The target is a cAMP-binding protein from Rhodospirillales, or possibly one domain of it, grouped with the catabolite gene activator and the regulatory subunit of cAMP-dependent protein kinase. Its site is a largely hydrophobic helical surface bordered by strands and loops.

Target sequence: MNNDRILERKVFYAGTKILKEGDEGDRAFLIQDGLVDIIKNGAIVASIGKGELLGEMALIDDKPRMATAIARTDVACIVISRDTFREKLAKADPFIRGLLNIFVRNIRNLSD

Starting design, a 63-residue minibinder with three helices: NIIEKFLGLSPEELSFGLEYFRLAKELRENILGGKERAKIIREMRKALQDIIKDILKDELKKQ

This is the structural model for those sequences.
């Protein structure tokens, strides 16, 4: 075991792509400061900020990033690796895990 | 039945499960388009994020 219980911190400069639609996802982010625009089909469909998660859906269903995320401002965040995320998810109630997968599927379908 | 499945859930898990069924009902009753689709997506993402943050809470408190 190395430092898998110490979560990394990262800063993205304004204008940086944090997620690219179609890429495989190996991490999620908890936004600590700043704003991120979510882009689908060339349009901003959501903006997220402090206290919100980014990139979690690909870690739930193991499918590609469903949208592009671009830092609107400088963004500070905590990095949550796939391994840490899957470890915690595995401890959740199985019924809740099933509902999570259905939610992600529905969101992806509605966003296409 | 769904109510019996909810027995034994934490308050946060129960809240998520109830929000799931509320949103499923809203989907069945609404016209899926423009503003209504975007609204439902936002609500589903919020419910999803709330339960995930609860699942991760011990790790997130360390930060």
């Amino acid at each position: 075991m190395n430092n898998d219980r110490i979560l990394e911190r990262k800063v993205f400069y304004a204008g940086t792509k944090i997620l690219k639609e179609g890429d495989e996802g190996d991490r999620a982010f908890l936004i600590q400061d700043g704003l991120v625009d979510i882009i689908k089909n060339g349009a901003i469909v959501a903006s997220i900020g402090k206290g919100e998660l980014l990139g979690e859906m690909a870690l739930i269903d193991d499918k590609p990033r469903m949208a592009t995320a671009i830092a609107r401002t400088d963004v500070a965040c905590i990095v949550i690796s796939r391994d840490t995320f899957r470890e915690k998810l595995a401890k959740a109630d199985p019924f809740i895990r099933g509902l999570l997968n259905i939610f992600v599927r529905n969101i992806r379908n509605l966003s296409d | 039945n769904i109510i019996e499945k909810f027995l034994g859930l934490s308050p946060e898990e129960l809240s998520f499960g109830l929000e799931y069924f509320r949103l499923a009902k809203e989907l069945r009753e609404n016209i899926l388009g423009g503003k209504e689709r975007a609204k439902i997506i936002r609500e589903m993402r919020k419910a999803l994020q709330d339960i995930i943050k609860d699942i991760l809470k011990d790790e997130l408190k360390k930060q």

Every complex described here is a computed model, and every binding outcome is a prediction drawn from it, not a measurement. Each mutant carries swaps in the binder and is compared with the current lead, initially the starting design.

Problem: Tell me if R45M/K53T/Q63I compromises binding.

Solution: Yes, predicted binding is compromised. Binder M45 settles against target I107, but T53 gives up a hydrogen bond to the backbone of target G51, and I63 loses the backbone hydrogen bond to target R9. Those polar losses may outweigh the added hydrophobic contact.

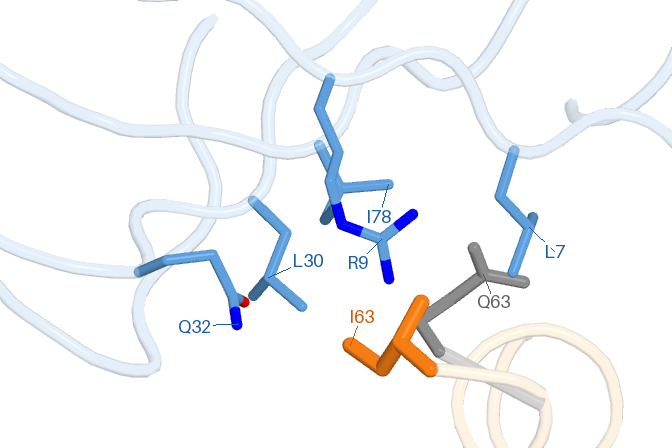
Q63I beside target L7, R9 and I78, with the old side chain gray, the new one orange and target residues blue. Here and below, any dashes link polar atoms that lie close in one sampled model; the description keeps to bonds found in a majority of the models.

Problem: True or false: G17V strengthens binding to the target.

Solution: True, predicted binding improves. Glycine in the binder's second helix only grazes target L99, whereas valine rests on both L99 and F103, probably filling a hydrophobic gap. Nearby, binder Y20 gains a hydrogen bond to the backbone of target F103 and contact with target I107, while binder F21 reaches target F103. This mutant becomes the current lead.

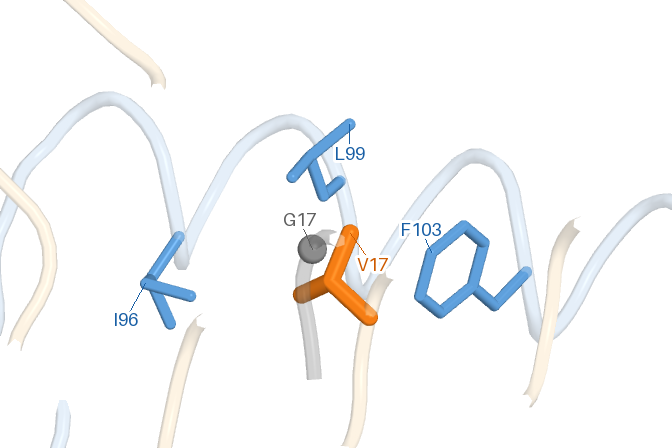
G17V beside target I96, L99 and F103.

Problem: With F6D/F21H, is binding tightened or loosened?

Solution: Loosened, by the look of the model. Binder F6 lies against target F95, and binder F21 against target F103; neither polar replacement keeps a steady contact. Uncovering these aromatic rings is the likely cost, though the swaps cannot be judged separately.

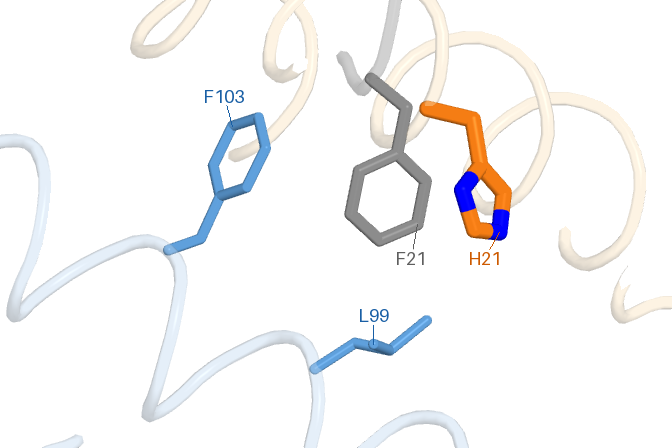
F21H beside target L99 and F103.

Problem: Is the I51T mutant worth pursuing for binding?

Solution: No, it is predicted to bind worse. From the binder's third helix, I51 touches target I96, L100 and F103, of which threonine keeps only L100. A smaller side chain with a hydroxyl seems ill suited to this oily patch.

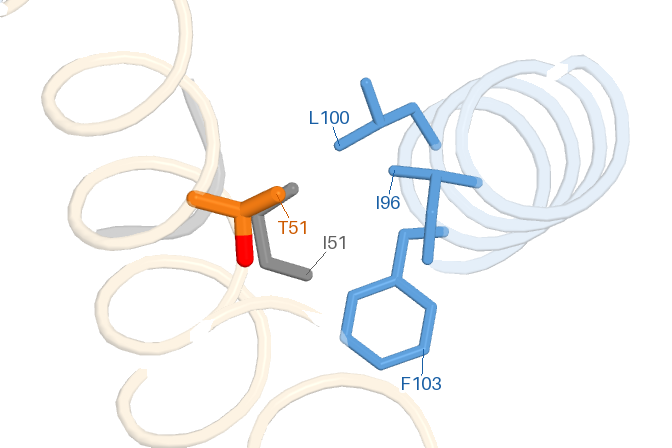
I51T beside target I96, L100 and F103.

Problem: Quick sanity check on I41S/I51W: gain, loss, or wash?

Solution: A large predicted loss. Binder S41 stays against target L110 and adds a hydrogen bond to target S111. Binder W51 reaches target L89 and A92 but leaves F103, and binder Y20 loses its hydrogen bond. The bulky tryptophan may disturb the surrounding fit, although serine could share the blame.

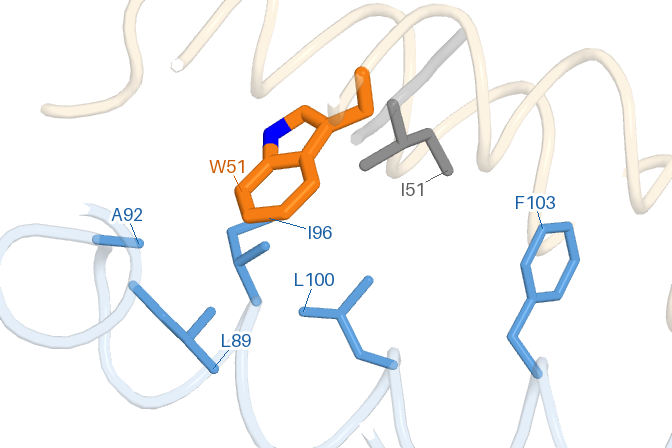
I51W among target L89, A92, I96, L100 and F103.

Problem: Tell me if L48A/I52W compromises binding.

Solution: Yes, predicted binding suffers badly. Binder L48 nestles among target M57, F103, V104 and I107, while alanine reaches only F103. Binder W52 keeps the isoleucine's partners and adds target L59. Together the swaps plausibly hollow out one spot and crowd another a helical turn away.

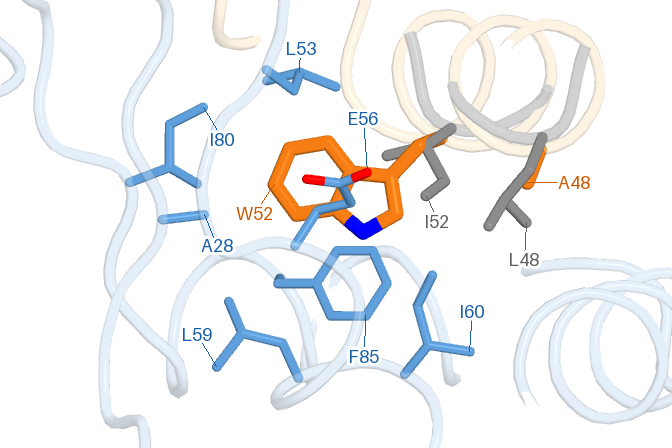
L48A/I52W, with target L53, E56, L59, I60 and F85.

Problem: True or false: F6L/R45A/K62Y strengthens binding to the target.

Solution: True, modelled binding improves. Binder L6 still covers target F95, A45 gives up a salt bridge to target E56, and Y62 drops a hydrogen bond to the backbone of target N3. Binder L48 gains target L100, which may help, but the contacts do not clearly explain the improvement. All three swaps enter the current lead.

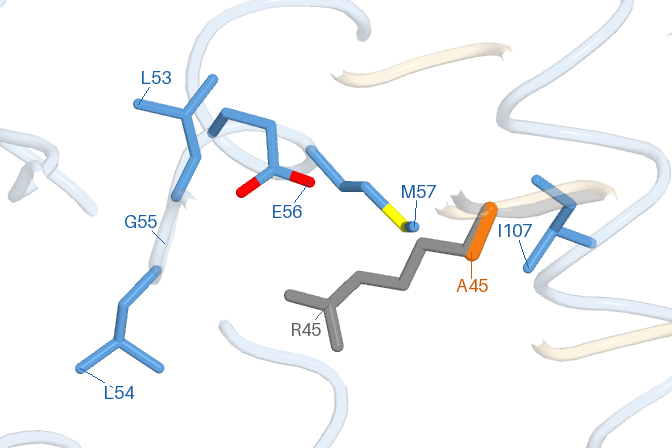
R45A near target E56, M57 and I107.

Problem: With I55N/D58N, is binding tightened or loosened?

Solution: Loosened, according to the prediction. Binder I55 leans on target K88 and A92, whereas asparagine keeps only A92. Binder position 58 has no steady contact either way, so lost hydrophobic packing at 55 is the likelier cause.

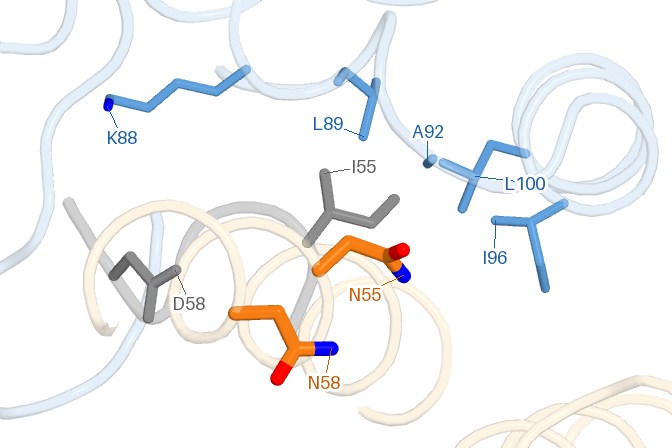
I55N/D58N near target K88, L89 and A92.

Problem: Is the I51T/D58E mutant worth pursuing for binding?

Solution: No, it is predicted to bind far worse. Binder T51 again loses target F103, while binder E58 makes no lasting contact. Binder L6 also leaves target F95, and binder Y20 loses its hydrogen bond, suggesting a disturbance that spreads across the helices.

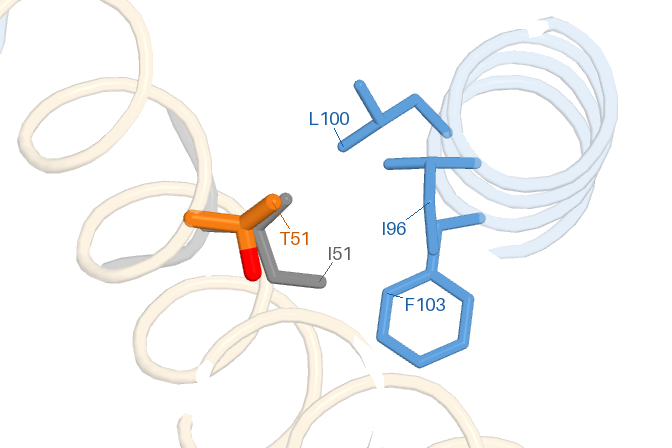
I51T with target I96, L100 and F103.

Problem: Quick sanity check on I51T/Y62K: gain, loss, or wash?

Solution: A large computed loss. Binder K62 forms a salt bridge with target D4 and a hydrogen bond to the backbone of target N3, but binder T51 lets go of target F103. Polar gains at the edge apparently cannot repay poorer packing in the middle.

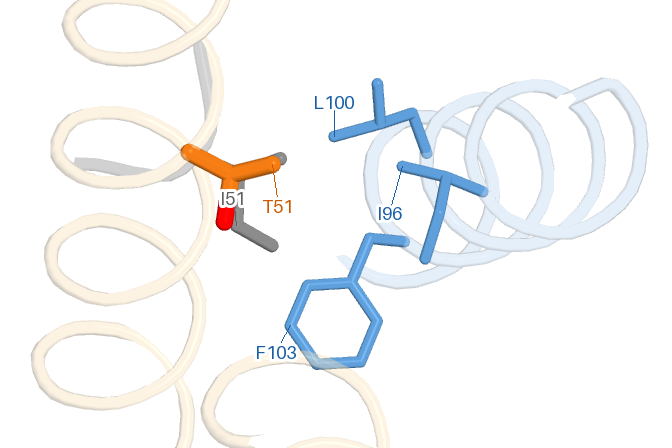
I51T near target I96, L100 and F103.

Problem: Tell me if K39R/M44Y/Y62K compromises binding.

Solution: Yes, binding is expected to weaken. Binder M44 touches target L110; tyrosine adds target F103 and I107 and hydrogen-bonds to target N106. Binder K62 reaches target N3, and binder position 39 stays out of contact. However, binder Y20 loses its hydrogen bond and its hold on target I107, so the new tyrosine may be displacing a useful neighbour.

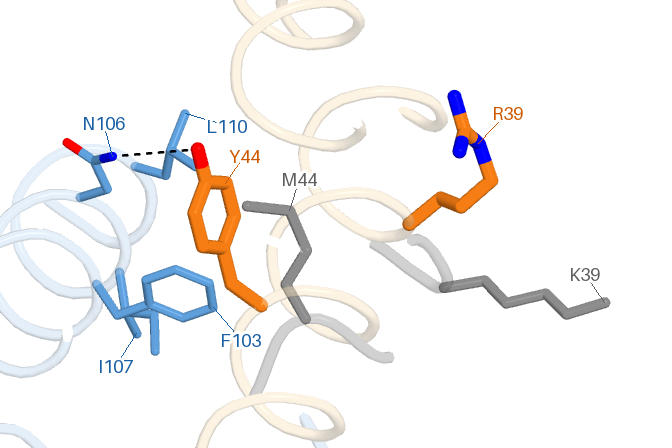
K39R/M44Y, with target F103, N106, I107 and L110.

Problem: True or false: D54Y/Y62K strengthens binding to the target.

Solution: True, computed binding improves. Binder position 54 has no steady target contact before or after, and position 62 only brushes target D4 in either form, so direct contacts offer no explanation. The benefit may be indirect, as binder V17 picks up target F103 and binder I55 gains target L89. The current lead now carries Y54 and returns to the original K62.

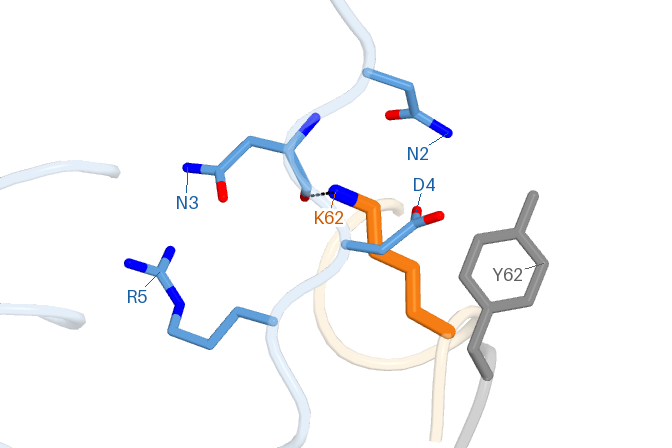
Y62K near target N3, D4 and R5.

Problem: With I31P, is binding tightened or loosened?

Solution: Seemingly neither, in the model. This binder loop position has no steady target contact with either residue, and loops often accommodate proline more easily than helices do. The current lead keeps I31.

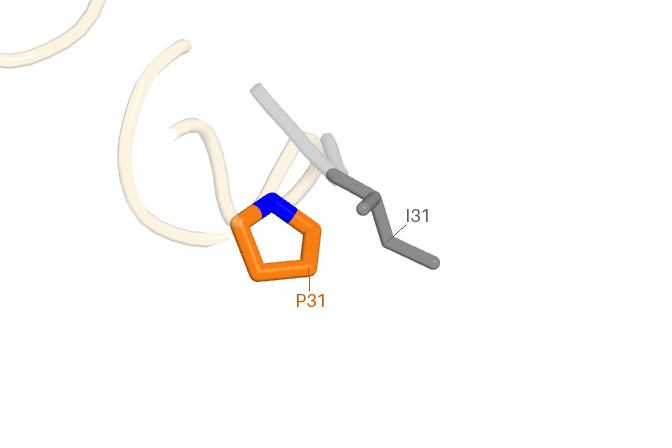
I31P, with no target residue close enough to be drawn.

Problem: Is the L27A/G33T/K39R mutant worth pursuing for binding?

Solution: No, its predicted binding is worse. Binder L27 reaches target L110 from the second helix, and alanine falls short. Binder positions 33 and 39 remain off the interface, so the missing leucine contact is the simplest explanation, though replacing a loop glycine could also matter.

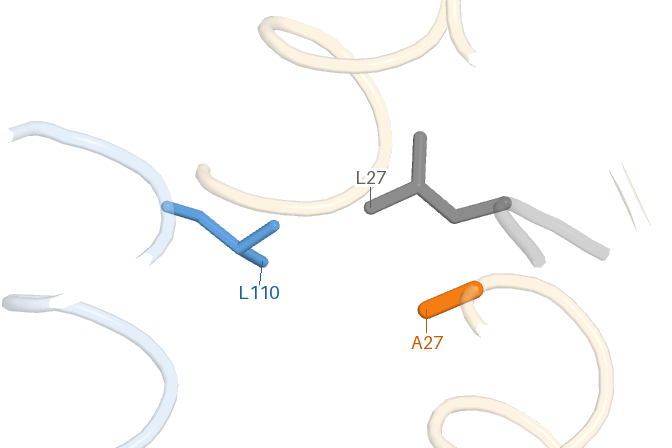
L27A beside target L110.

Problem: Quick sanity check on V17M/E59L/L60F: gain, loss, or wash?

Solution: A predicted loss. Binder M17 keeps target L99 but loses F103. Binder L59 adds contact with target L7 and T84 while forfeiting salt bridges to target R5 and K88. Binder F60 holds target L30 and adds I80. The extra hydrophobic contact apparently fails to replace the charge pairing and the valine's fit.

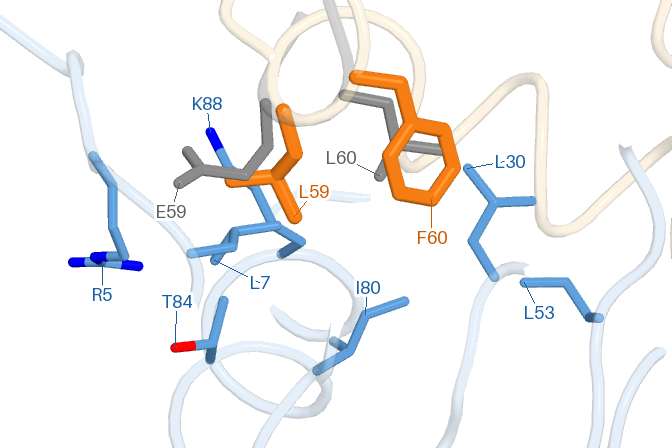
E59L/L60F among target R5, L7, L30, I80, T84 and K88.

Problem: Tell me if L9S/I55K/L56F compromises binding.

Solution: Yes, modelled binding is severely compromised. Binder loop residue L9 covers target D93, F95 and I96, a patch that serine hardly reaches. Binder K55 makes a backbone hydrogen bond to target K88 but loses packing against K88 and L89, while binder F56 adds target I80. Weakening separate hydrophobic patches at once probably drives the drop.

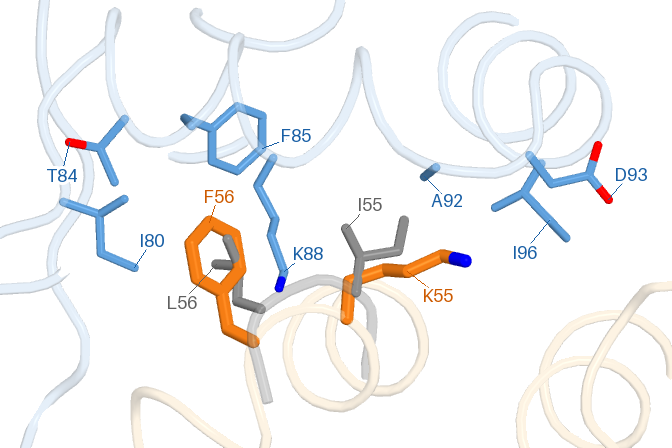
I55K/L56F near target I80, F85, K88 and A92.

Problem: True or false: K5V strengthens binding to the target.

Solution: False; predicted binding gets much weaker. Both lysine and valine touch target F95, but binder L6 now loses that ring and binder L48 loses target L100. Branched valine may unsettle the first helix, though the contacts hardly account for so large an effect.

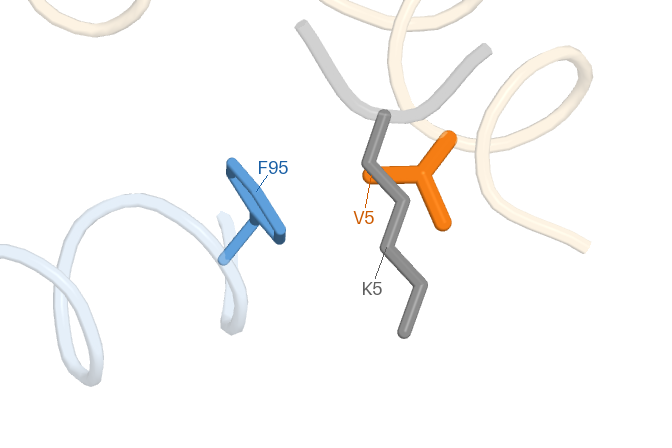
K5V beside target F95.

Problem: With L56E/E59G/L60Q, is binding tightened or loosened?

Solution: Greatly loosened, by the look of the prediction. Binder E56 loses target F85, binder G59 loses the salt bridges to target R5 and K88, and binder Q60 leaves target L30. The end of the third helix seems to shed its hydrophobic and electrostatic grip together, and glycine may also fray it.

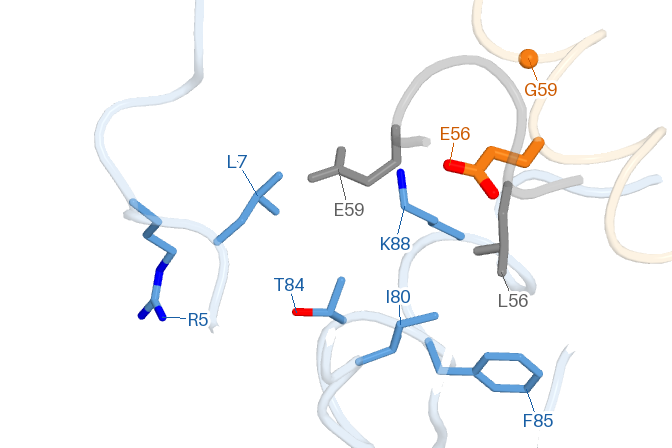
L56E/E59G near target R5, F85 and K88.

Problem: Is the Y20Q/L27F/L48K mutant worth pursuing for binding?

Solution: No, it is predicted to bind far worse. The binder cannot be placed reliably on the target, so its new contacts are unknown. In the current lead, binder Y20 engages target F103 and I107, binder L27 meets target L110, and binder L48 sits among target M57, L100, F103, V104 and I107. Burying a lysine in that pocket would likely be costly, but no swap is tested alone here.

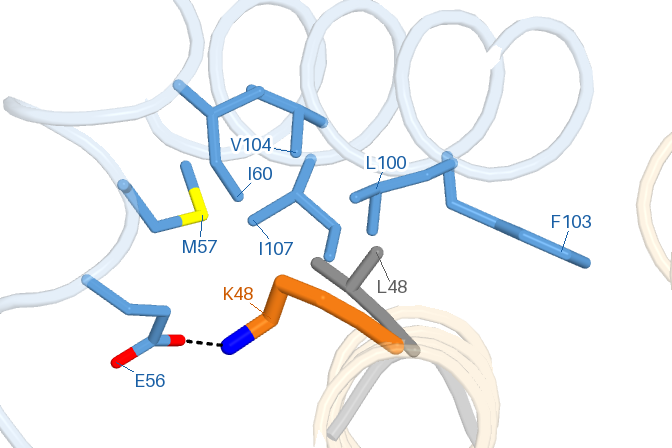
L48K with target M57, L100, F103, V104 and I107.

The best design overall is the current lead, which carries F6L/G17V/R45A/D54Y. It is predicted to bind far better than the start, and its interface is modelled with confidence.

Final sequence: NIIEKLLGLSPEELSFVLEYFRLAKELRENILGGKERAKIIREMAKALQDIIKYILKDELKKQ

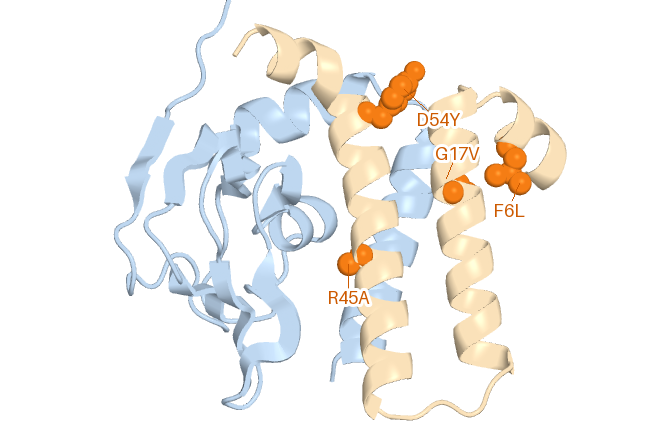
The whole final complex, with the target pale blue, the binder pale orange and side chains that differ from the start as orange spheres.

Against this target, the predictions favor a continuous hydrophobic face on the binder's third helix. Medium-sized aliphatic side chains at binder L48, I51 and I52 fit the surface around target M57, I60, L100 and F103, and binder I55, L56 and L60 extend that face toward target L89, F85 and L30. From the second helix, a compact valine at 17 is the one gain traced to a single swap, accompanied by aromatic Y20 and F21 against target F103. Hydrophobic binder L6 and L9 cover target F95, and binder L27 covers target L110.

At the rim, the favored design pairs an acidic binder E59 with target R5 and K88, keeps hydrogen bonds from binder Q49, K53 and Q63, and retains lysine over valine at binder position 5. Binder L6, A45 and Y54 belong to favorable combinations, but their individual worth is unknown. The predictions argue against shrinking the central hydrophobic residues, making them polar or charged, or forcing in bulky aromatics, and against adding contacts that disturb the existing fit around target F103.